Nanobody mutations against a Chloroflexota flavin reductase family protein

The surface that this nanobody covered, on a flavin reductase family protein from a Chloroflexota bacterium, combined a helix near the N terminus with several loops and parts of strands. The structures and effects described here came from a prediction model, not from measurement, and real binding may differ.

Target sequence: MDFDDREFRNALGMFPSGVTVITTGTEPNFVGMTAQSFSSLSLDPPLVLVCVDKGASVLPLLKDTAAFSVNILPDTAMDTSNYFASSKRPPPPHQFDEHEHVLGETGQPRLASATMVFDCSIHSVLEGGDHEIIVGEVKAFEQQSDEEPILFYGGNYRKMGPPDPSMSW

Starting nanobody, numbered sequentially along the chain rather than by an antibody scheme: QVQLVESGGALVQPGGSLRLSCAASGFTVSDYISRWYRQAPGKEREWVAGMSGDGSYTSYEDSVKGRFTISRDDARNTVYLQMNSLKPEDTAVYYCNVGFFIDYWGQGTQVTVSS

Co-folded model of the target and the binder:
Amino acid sequence: MDFDDREFRNALGMFPSGVTVITTGTEPNFVGMTAQSFSSLSLDPPLVLVCVDKGASVLPLLKDTAAFSVNILPDTAMDTSNYFASSKRPPPPHQFDEHEHVLGETGQPRLASATMVFDCSIHSVLEGGDHEIIVGEVKAFEQQSDEEPILFYGGNYRKMGPPDPSMSW
Amino acid sequence: QVQLVESGGALVQPGGSLRLSCAASGFTVSDYISRWYRQAPGKEREWVAGMSGDGSYTSYEDSVKGRFTISRDDARNTVYLQMNSLKPEDTAVYYCNVGFFIDYWGQGTQVTVSS
């Protein structure tokens, strides 16, 4: 039974997510890619994952580098999200000229604008149809600000609403 | 109005070649990742090839690597799939897909490799 591809894509978009930028490479040749497919995976060993389109230009450098950082974006960073999603962003070594960063534990860019960063080595790479599942072992992490995250839901960027005390743990 | 139209599917003998075209209107294909999929009778649709929006990177499913080439003509806003050394196993409807967060599909073009 076939379902409509657009309806399926829209249905997937009903699960709200944060937005990340996955960064990788070797100085000065760093690349980044916006990704919503970030997930925690394991506490011991400490694993996360991201799903990367097999046509994404980041993929070969990511696999050759075998390390990456996950940069969780704040709600003030819509332009950063759009930049790293764009096929028109400058190639290395100029991709990060306008994006302040330092190198993390695995040698990969931590964006100054990110609220939370995970520095990873690649643990494994798994087949996922038209994507590859990149499993990262977390070597270090750091909270860089208390800013609220940007969200993606229903095909649009969203901001979090204020906390509701009646919905506390 | 956004549209993708595949063409170039035909009946060919094993060992033959075909070039499929995917002409886009209503958006610029080089802004997005381009992909080819295929669906053989009674099987699930499978990814075949992909190309980055800037054209710097291409990737292929193992069974077509070395035989198929994805390419693009930006002036014509058209994605291609060059298929060489065709085998009966390549018989399928071939679909073009272009996008990133939101993507679009063509209606497909039939390729038949007879034996």
């Amino acid at each position: 039974m076939d379902f409509d591809d657009r309806e399926f894509r829209n249905a997937l978009g009903m699960f709200p997510s944060g937005v990340t930028v996955i960064t990788t490479g070797t100085e000065p040749n760093f690349v980044g890619m916006t990704a919503q497919s970030f997930s925690s995976l394991s506490l011991d060993p400490p694993l996360v994952l991201v799903c990367v389109d097999k046509g994404a230009s980041v993929l070969p450098l990511l696999k050759d580098t075998a390390a990456f950082s996950v940069n969780i974006l704040p709600d003030t960073a819509m332009d950063t999200s759009n930049y790293f999603a764009s096929s028109k962003r400058p190639p290395p070594p100029h991709q990060f000229d306008e994006h302040e960063h330092v190198l993390g534990e695995t040698g990969q860019p931590r964006l100054a604008s990110a609220t939370m960063v995970f520095d990873c080595s690649i643990h494994s790479v798994l087949e996922g149809g038209d994507h590859e599942i990149i499993v990262g072992e977390v070597k270090a992490f750091e909270q860089q600000s208390d800013e609220e995250p940007i969200l993606f839901y229903g095909g649009n960027y969203r901001k979090m609403g204020p906390p509701d005390p009646s919905m506390s743990w | 109005q956004v549209q993708l139209v595949e063409s170039g599917g035909a009946l060919v003998q094993p060992g033959g070649s075909l070039r499929l075209s995917c002409a886009a209107s209503g958006f610029t294909v080089s802004d997005y990742i381009s992909r080819w999929y295929r669906q053989a009778p009674g099987k699930e649709r499978e990814w075949v090839a992909g190309m980055s929006g800037d054209g710097s990177y291409t990737s292929y499913e193992d069974s077509v690597k070395g035989r198929f080439t994805i390419s693009r003509d930006d002036a014509r806003n058209t994605v291609y799939l060059q298929m060489n050394s065709l085998k009966p196993e390549d018989t399928a409807v071939y679909y073009c897909n272009v996008g990133f967060f939101i993507d679009y599909w063509g209606q497909g073009t039939q390729v038949t490799v007879s034996s």

At the start, CDR1 and CDR2 lay along the target's Asp53 to Pro60 and beside its Ser87 and Lys88. CDR3 reached target Arg9, Ala85 and Phe152, while the framework met target Asp5, Lys54 and Asp130. Each round mutated the best design so far, the incumbent, and was compared with it.

1. Gly50Asn + Ser52Glu, both in CDR2, scored far below the starting design. Gly50 had only grazed target Gly55, while Ser52 had made a backbone-to-backbone hydrogen bond with it and rested against target Ser57. The model could not place the variant reliably. Larger side chains may have crowded this close approach, though either mutation could have been responsible.

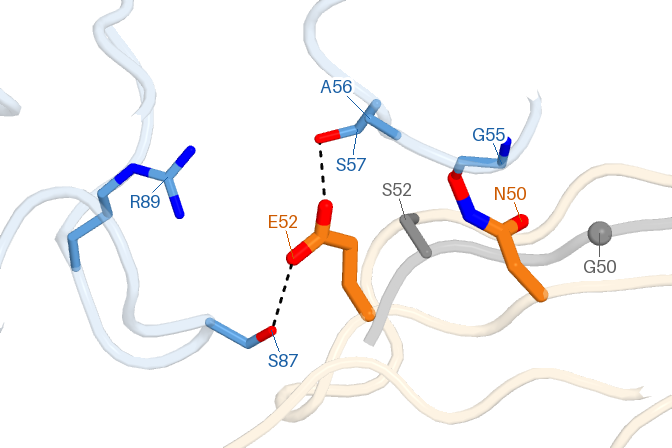
Gly50Asn + Ser52Glu near target Gly55, Ser57 and Ser87, with old side chains in gray, new ones in orange and target residues in blue. In every panel, a dashed line is a polar contact in that particular model; the text counts only contacts that most of the models share.

2. With Asp31Glu + Ser52Tyr, predicted affinity fell sharply. Asp31, in CDR1, had formed a salt bridge with target Lys88 and a backbone hydrogen bond to target Ser87. Glutamate kept the charge but lengthened the reach, and tyrosine put a ring beside the target's Gly55 loop. No dependable complex emerged to show which mattered.

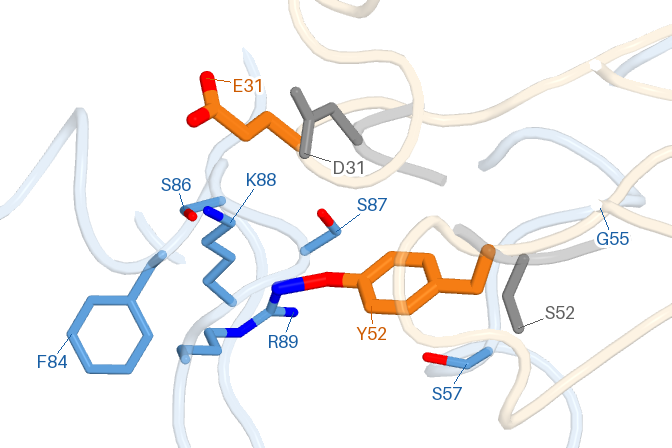
Asp31Glu + Ser52Tyr near target Gly55, Ser57, Ser87 and Lys88.

3. Arg35Lys + Ser59Thr was predicted to be very harmful. Arg35 in CDR1 had paired with target Asp53, and Ser59 in CDR2 had hydrogen-bonded to the backbone of target Lys54. Both substitutions were conservative, yet the variant's placement was uncertain, suggesting that at least one site depended on exact shape as well as chemistry.

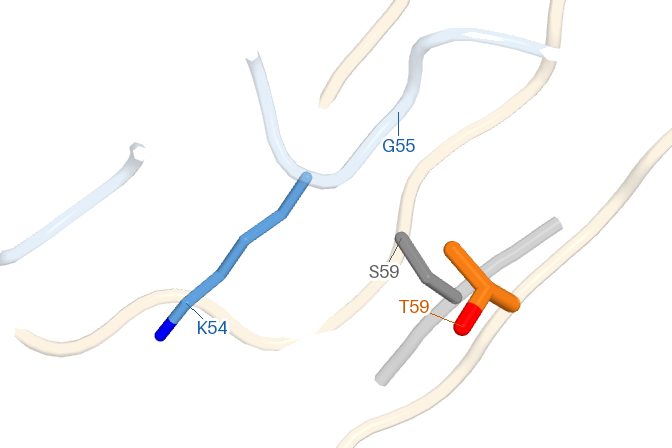
Ser59Thr beside target Lys54 and Gly55.

4. Ile102Asp, in CDR3, raised predicted affinity greatly and gave a new incumbent. The isoleucine had made no lasting contact, whereas the aspartate formed a salt bridge with target Arg6. Its neighbor Asp103 also gained a backbone hydrogen bond to Arg6. A negative charge appeared to suit this helix, which presented both Arg6 and Arg9.

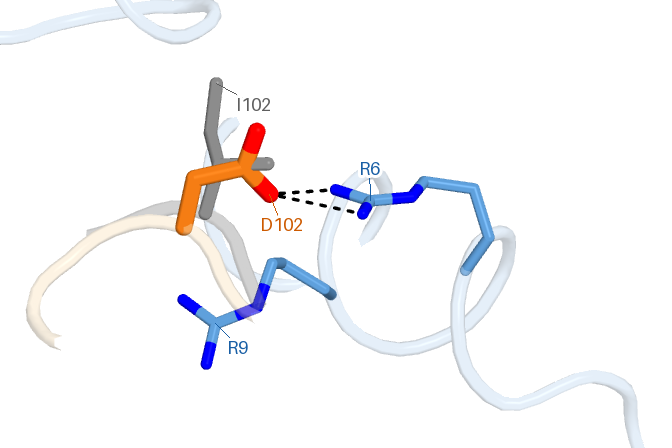
Ile102Asp beside target Arg6 and Arg9.

5. Ile33Lys was expected to hurt badly. This CDR1 isoleucine had nestled against target Asp53, Gly55 and Ala56, and with lysine the model found no convincing arrangement. Although Asp53 offered an opposite charge, the site probably needed a compact nonpolar side chain.

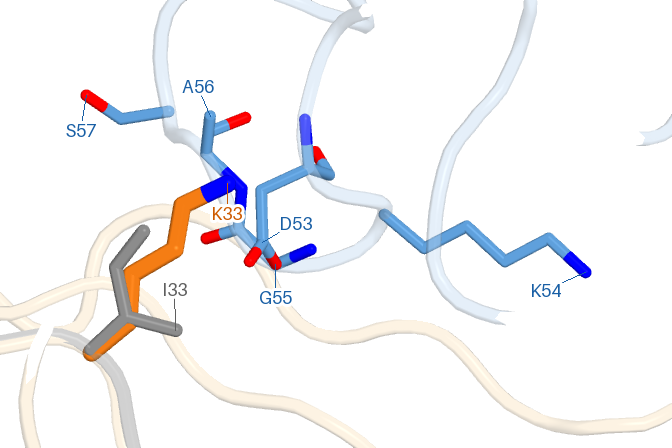
Ile33Lys, laid onto the earlier design's pose, beside target Asp53, Gly55 and Ala56.

6. Predicted affinity was much lower with Ser52Ala + Asp102Lys. Ala52 kept the serine's contacts with target Gly55 and Ser57. Lys102, however, lost the salt bridge to target Arg6, and Asp103 lost its backbone hydrogen bond there. Placing a positive charge near arginines was the likelier cause, although it was not tested alone.

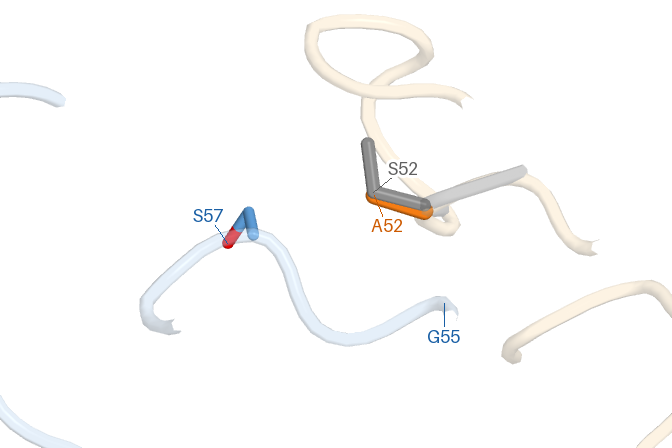
Ser52Ala beside target Gly55 and Ser57.

7. Tyr32Arg + Phe101Val scored well below the incumbent. Tyr32, in CDR1, had only brushed target Ser87. Phe101, in CDR3, had lain against target Thr34 and Gln36, with its backbone hydrogen-bonded to target Arg9. The variant had no trustworthy docked position, so the smaller side chain and the added charge both remained suspects.

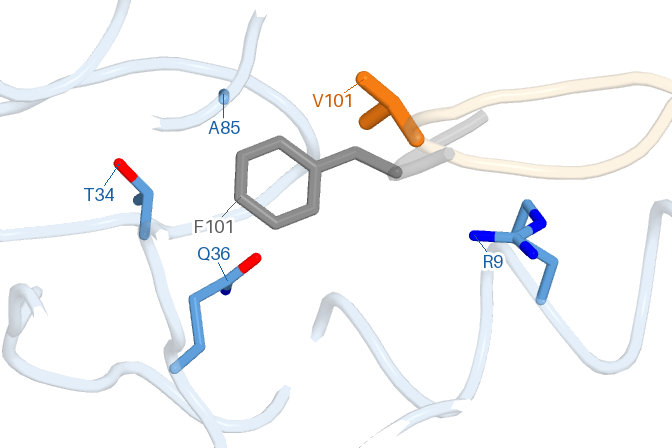
Phe101Val, laid onto the earlier design's pose, near target Arg9, Thr34, Gln36 and Ala85.

8. Met51Leu was predicted to be harmless but brought no clear gain, so the incumbent stayed. Both residues at this CDR2 position made only glancing contact with target Gly55, consistent with a neutral exchange of similar nonpolar side chains.

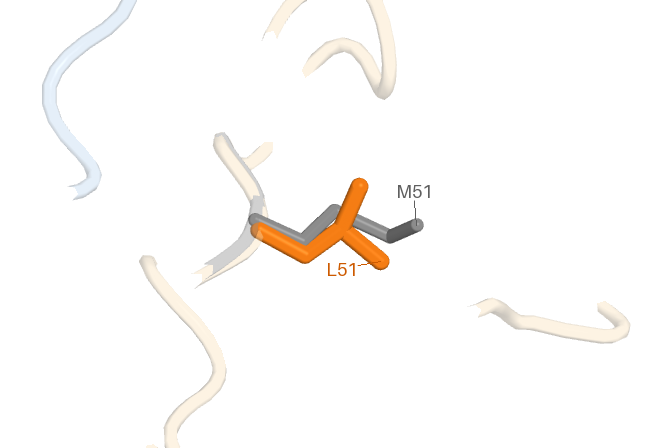
Met51Leu, with no target residue close enough to be drawn.

9. Asp31His + Ser56Gly sent predicted affinity down steeply. Histidine removed the negative charge that had paired with target Lys88, while Ser56, in CDR2, had merely skimmed target Ser57. Losing the salt bridge was a plausible cause, but the complex was too uncertain to read, and glycine might also have loosened CDR2.

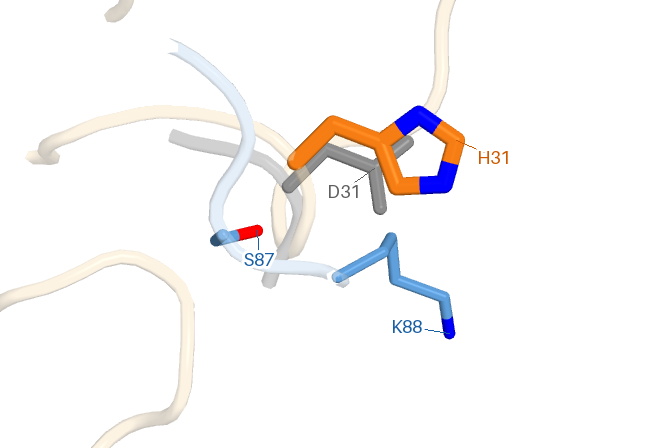
Asp31His beside target Ser87 and Lys88.

10. Thr28Glu + Phe100Asp was predicted to be helpful and became the incumbent. Position 28, in CDR1, had no persistent contact before or after. In CDR3, Phe100 had leaned on target Ala85, which Asp100 hardly reached, and the binder's Tyr104 now settled against target Arg6. Extra negative charge may have suited the target's nearby basic residues, but neither mutation could be credited alone.

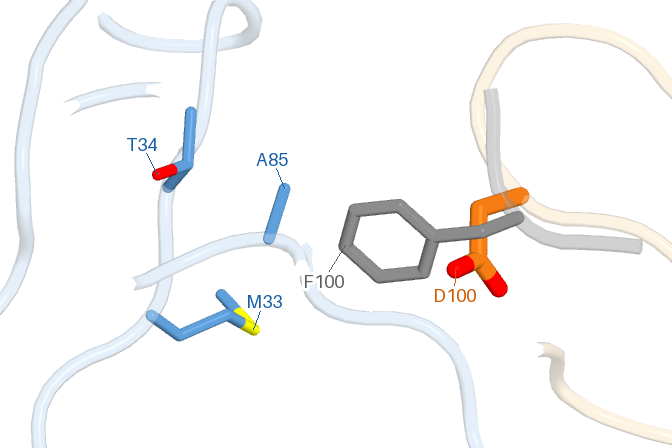
Phe100Asp near target Met33, Thr34 and Ala85.

11. Asp102Ile, a reversion, was predicted to be strongly harmful. The salt bridge to target Arg6 vanished, the isoleucine found no stable partner, and Asp103 no longer rested against target Arg9. This single mutation reinforced the case for aspartate made in round 4.

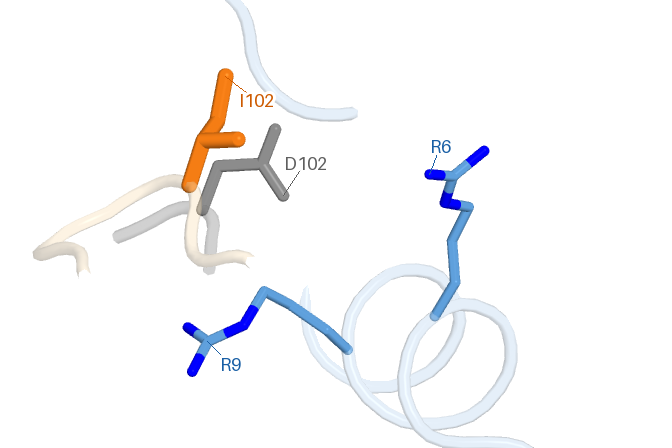
Asp102Ile beside target Arg6 and Arg9.

12. Ser30Asn + Tyr32Gly, both in CDR1, scored above the incumbent and replaced it. Both positions stayed at the fringe of target Ser87, with Asn30 also grazing target Lys88. Elsewhere, Asp103 and Tyr104 lost their packing against target Arg9 and Arg6, respectively. The contacts did not explain the gain.

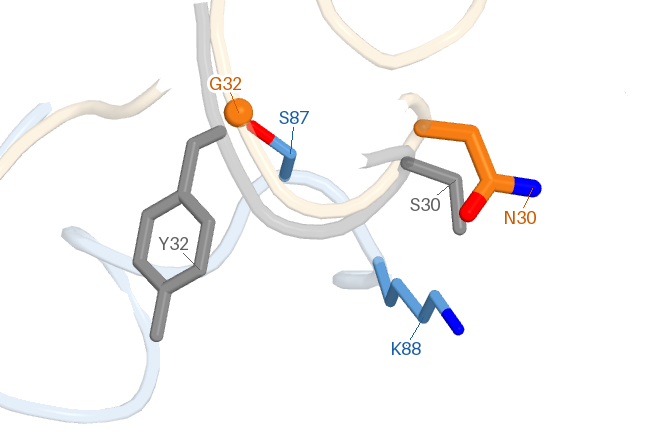
Ser30Asn + Tyr32Gly near target Ser87 and Lys88.

13. With Ser52His + Phe101Val, predicted affinity was lower. His52 kept the backbone bond to target Gly55, added hydrogen bonds to target Ser57 and reached target Ser87. Val101 kept the backbone bond to target Arg9 but lost the phenylalanine's contact with target Phe152. That loss may have outweighed the additions, or the histidine may have carried a cost of its own.

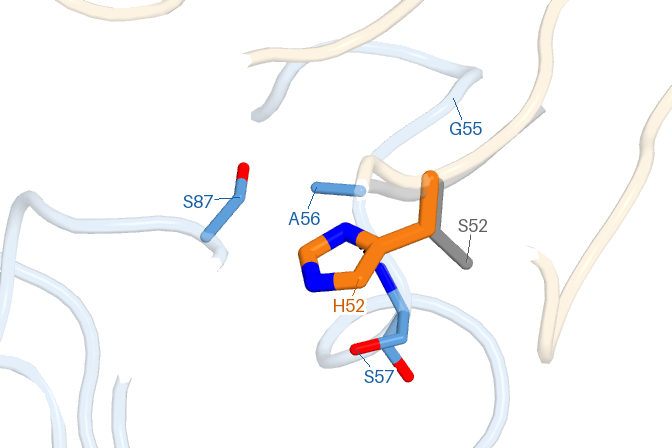
Ser52His beside target Gly55, Ala56, Ser57 and Ser87.

14. Asp54Ile, in CDR2, was expected to hurt severely. The binder's Asp54 had made only slight contact with target Ser57 and Ser87, yet the variant could not be docked with confidence. Such light contacts did not account for so large an effect.

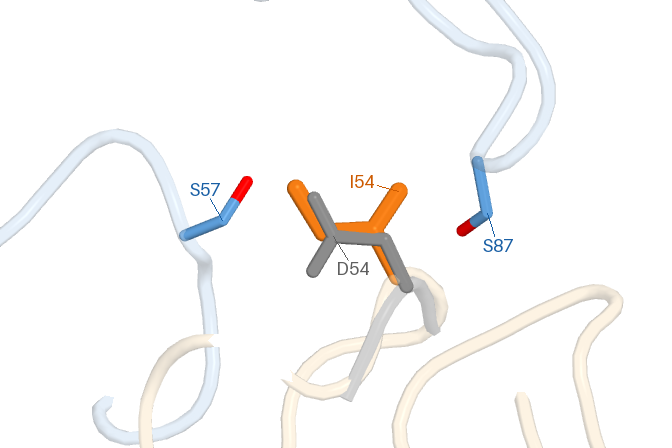
Asp54Ile, laid onto the earlier design's pose, near target Ser57 and Ser87.

15. Asp54Gln also scored far below the incumbent. Where the aspartate had scarcely met the target, glutamine hydrogen-bonded to the backbone of target Ser87 and Arg89, so added bonds did not guarantee a better design. Since nonpolar and polar replacements both fared poorly, the aspartate may have supplied useful charge or helped shape CDR2.

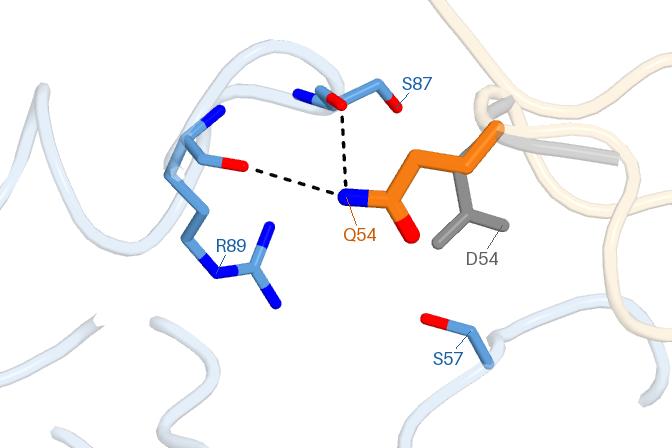
Asp54Gln near target Ser57, Ser87 and Arg89.

The best design overall came from round 12 and carried Thr28Glu + Ser30Asn + Tyr32Gly + Phe100Asp + Ile102Asp. Its predicted affinity was far higher than at the start, and its interface was modelled with confidence, with Asp100 now hydrogen-bonded to target Ser87.

Final sequence: QVQLVESGGALVQPGGSLRLSCAASGFEVNDGISRWYRQAPGKEREWVAGMSGDGSYTSYEDSVKGRFTISRDDARNTVYLQMNSLKPEDTAVYYCNVGDFDDYWGQGTQVTVSS

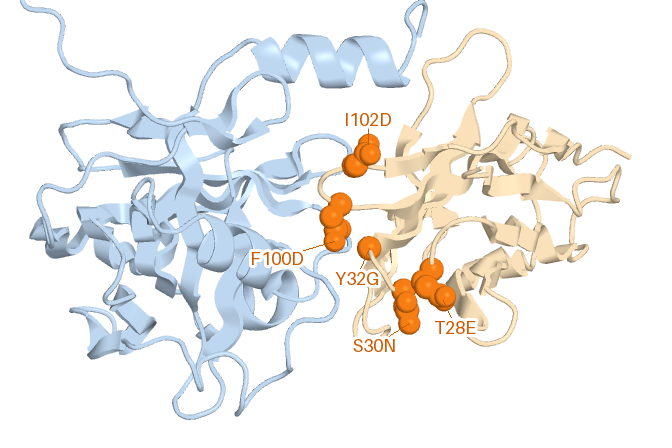
The whole final complex, with the target in pale blue, the binder in pale orange and side chains that differ from the start as orange spheres.

For this target, the predictions favored an acidic CDR3, above all Asp102 facing target Arg6, with Asp103 facing target Arg9. They also favored keeping compact, nonpolar Ile33 against the target's Gly55 loop, and aspartate at binder position 54. Paired mutations gave weaker support for keeping Asp31 opposite target Lys88, Arg35 opposite target Asp53, small residues at 50 and 52, Ser59 by target Lys54, and aromatic Phe101 against target Phe152. Tyr37, Arg45, Trp47, Tyr57 and Trp105 completed the binder's interface but were never varied. The changes to avoid, by these predictions, were lysine at 33, replacing the aspartate at 54 or 102 and, less certainly, bulk at 52 or valine at 101.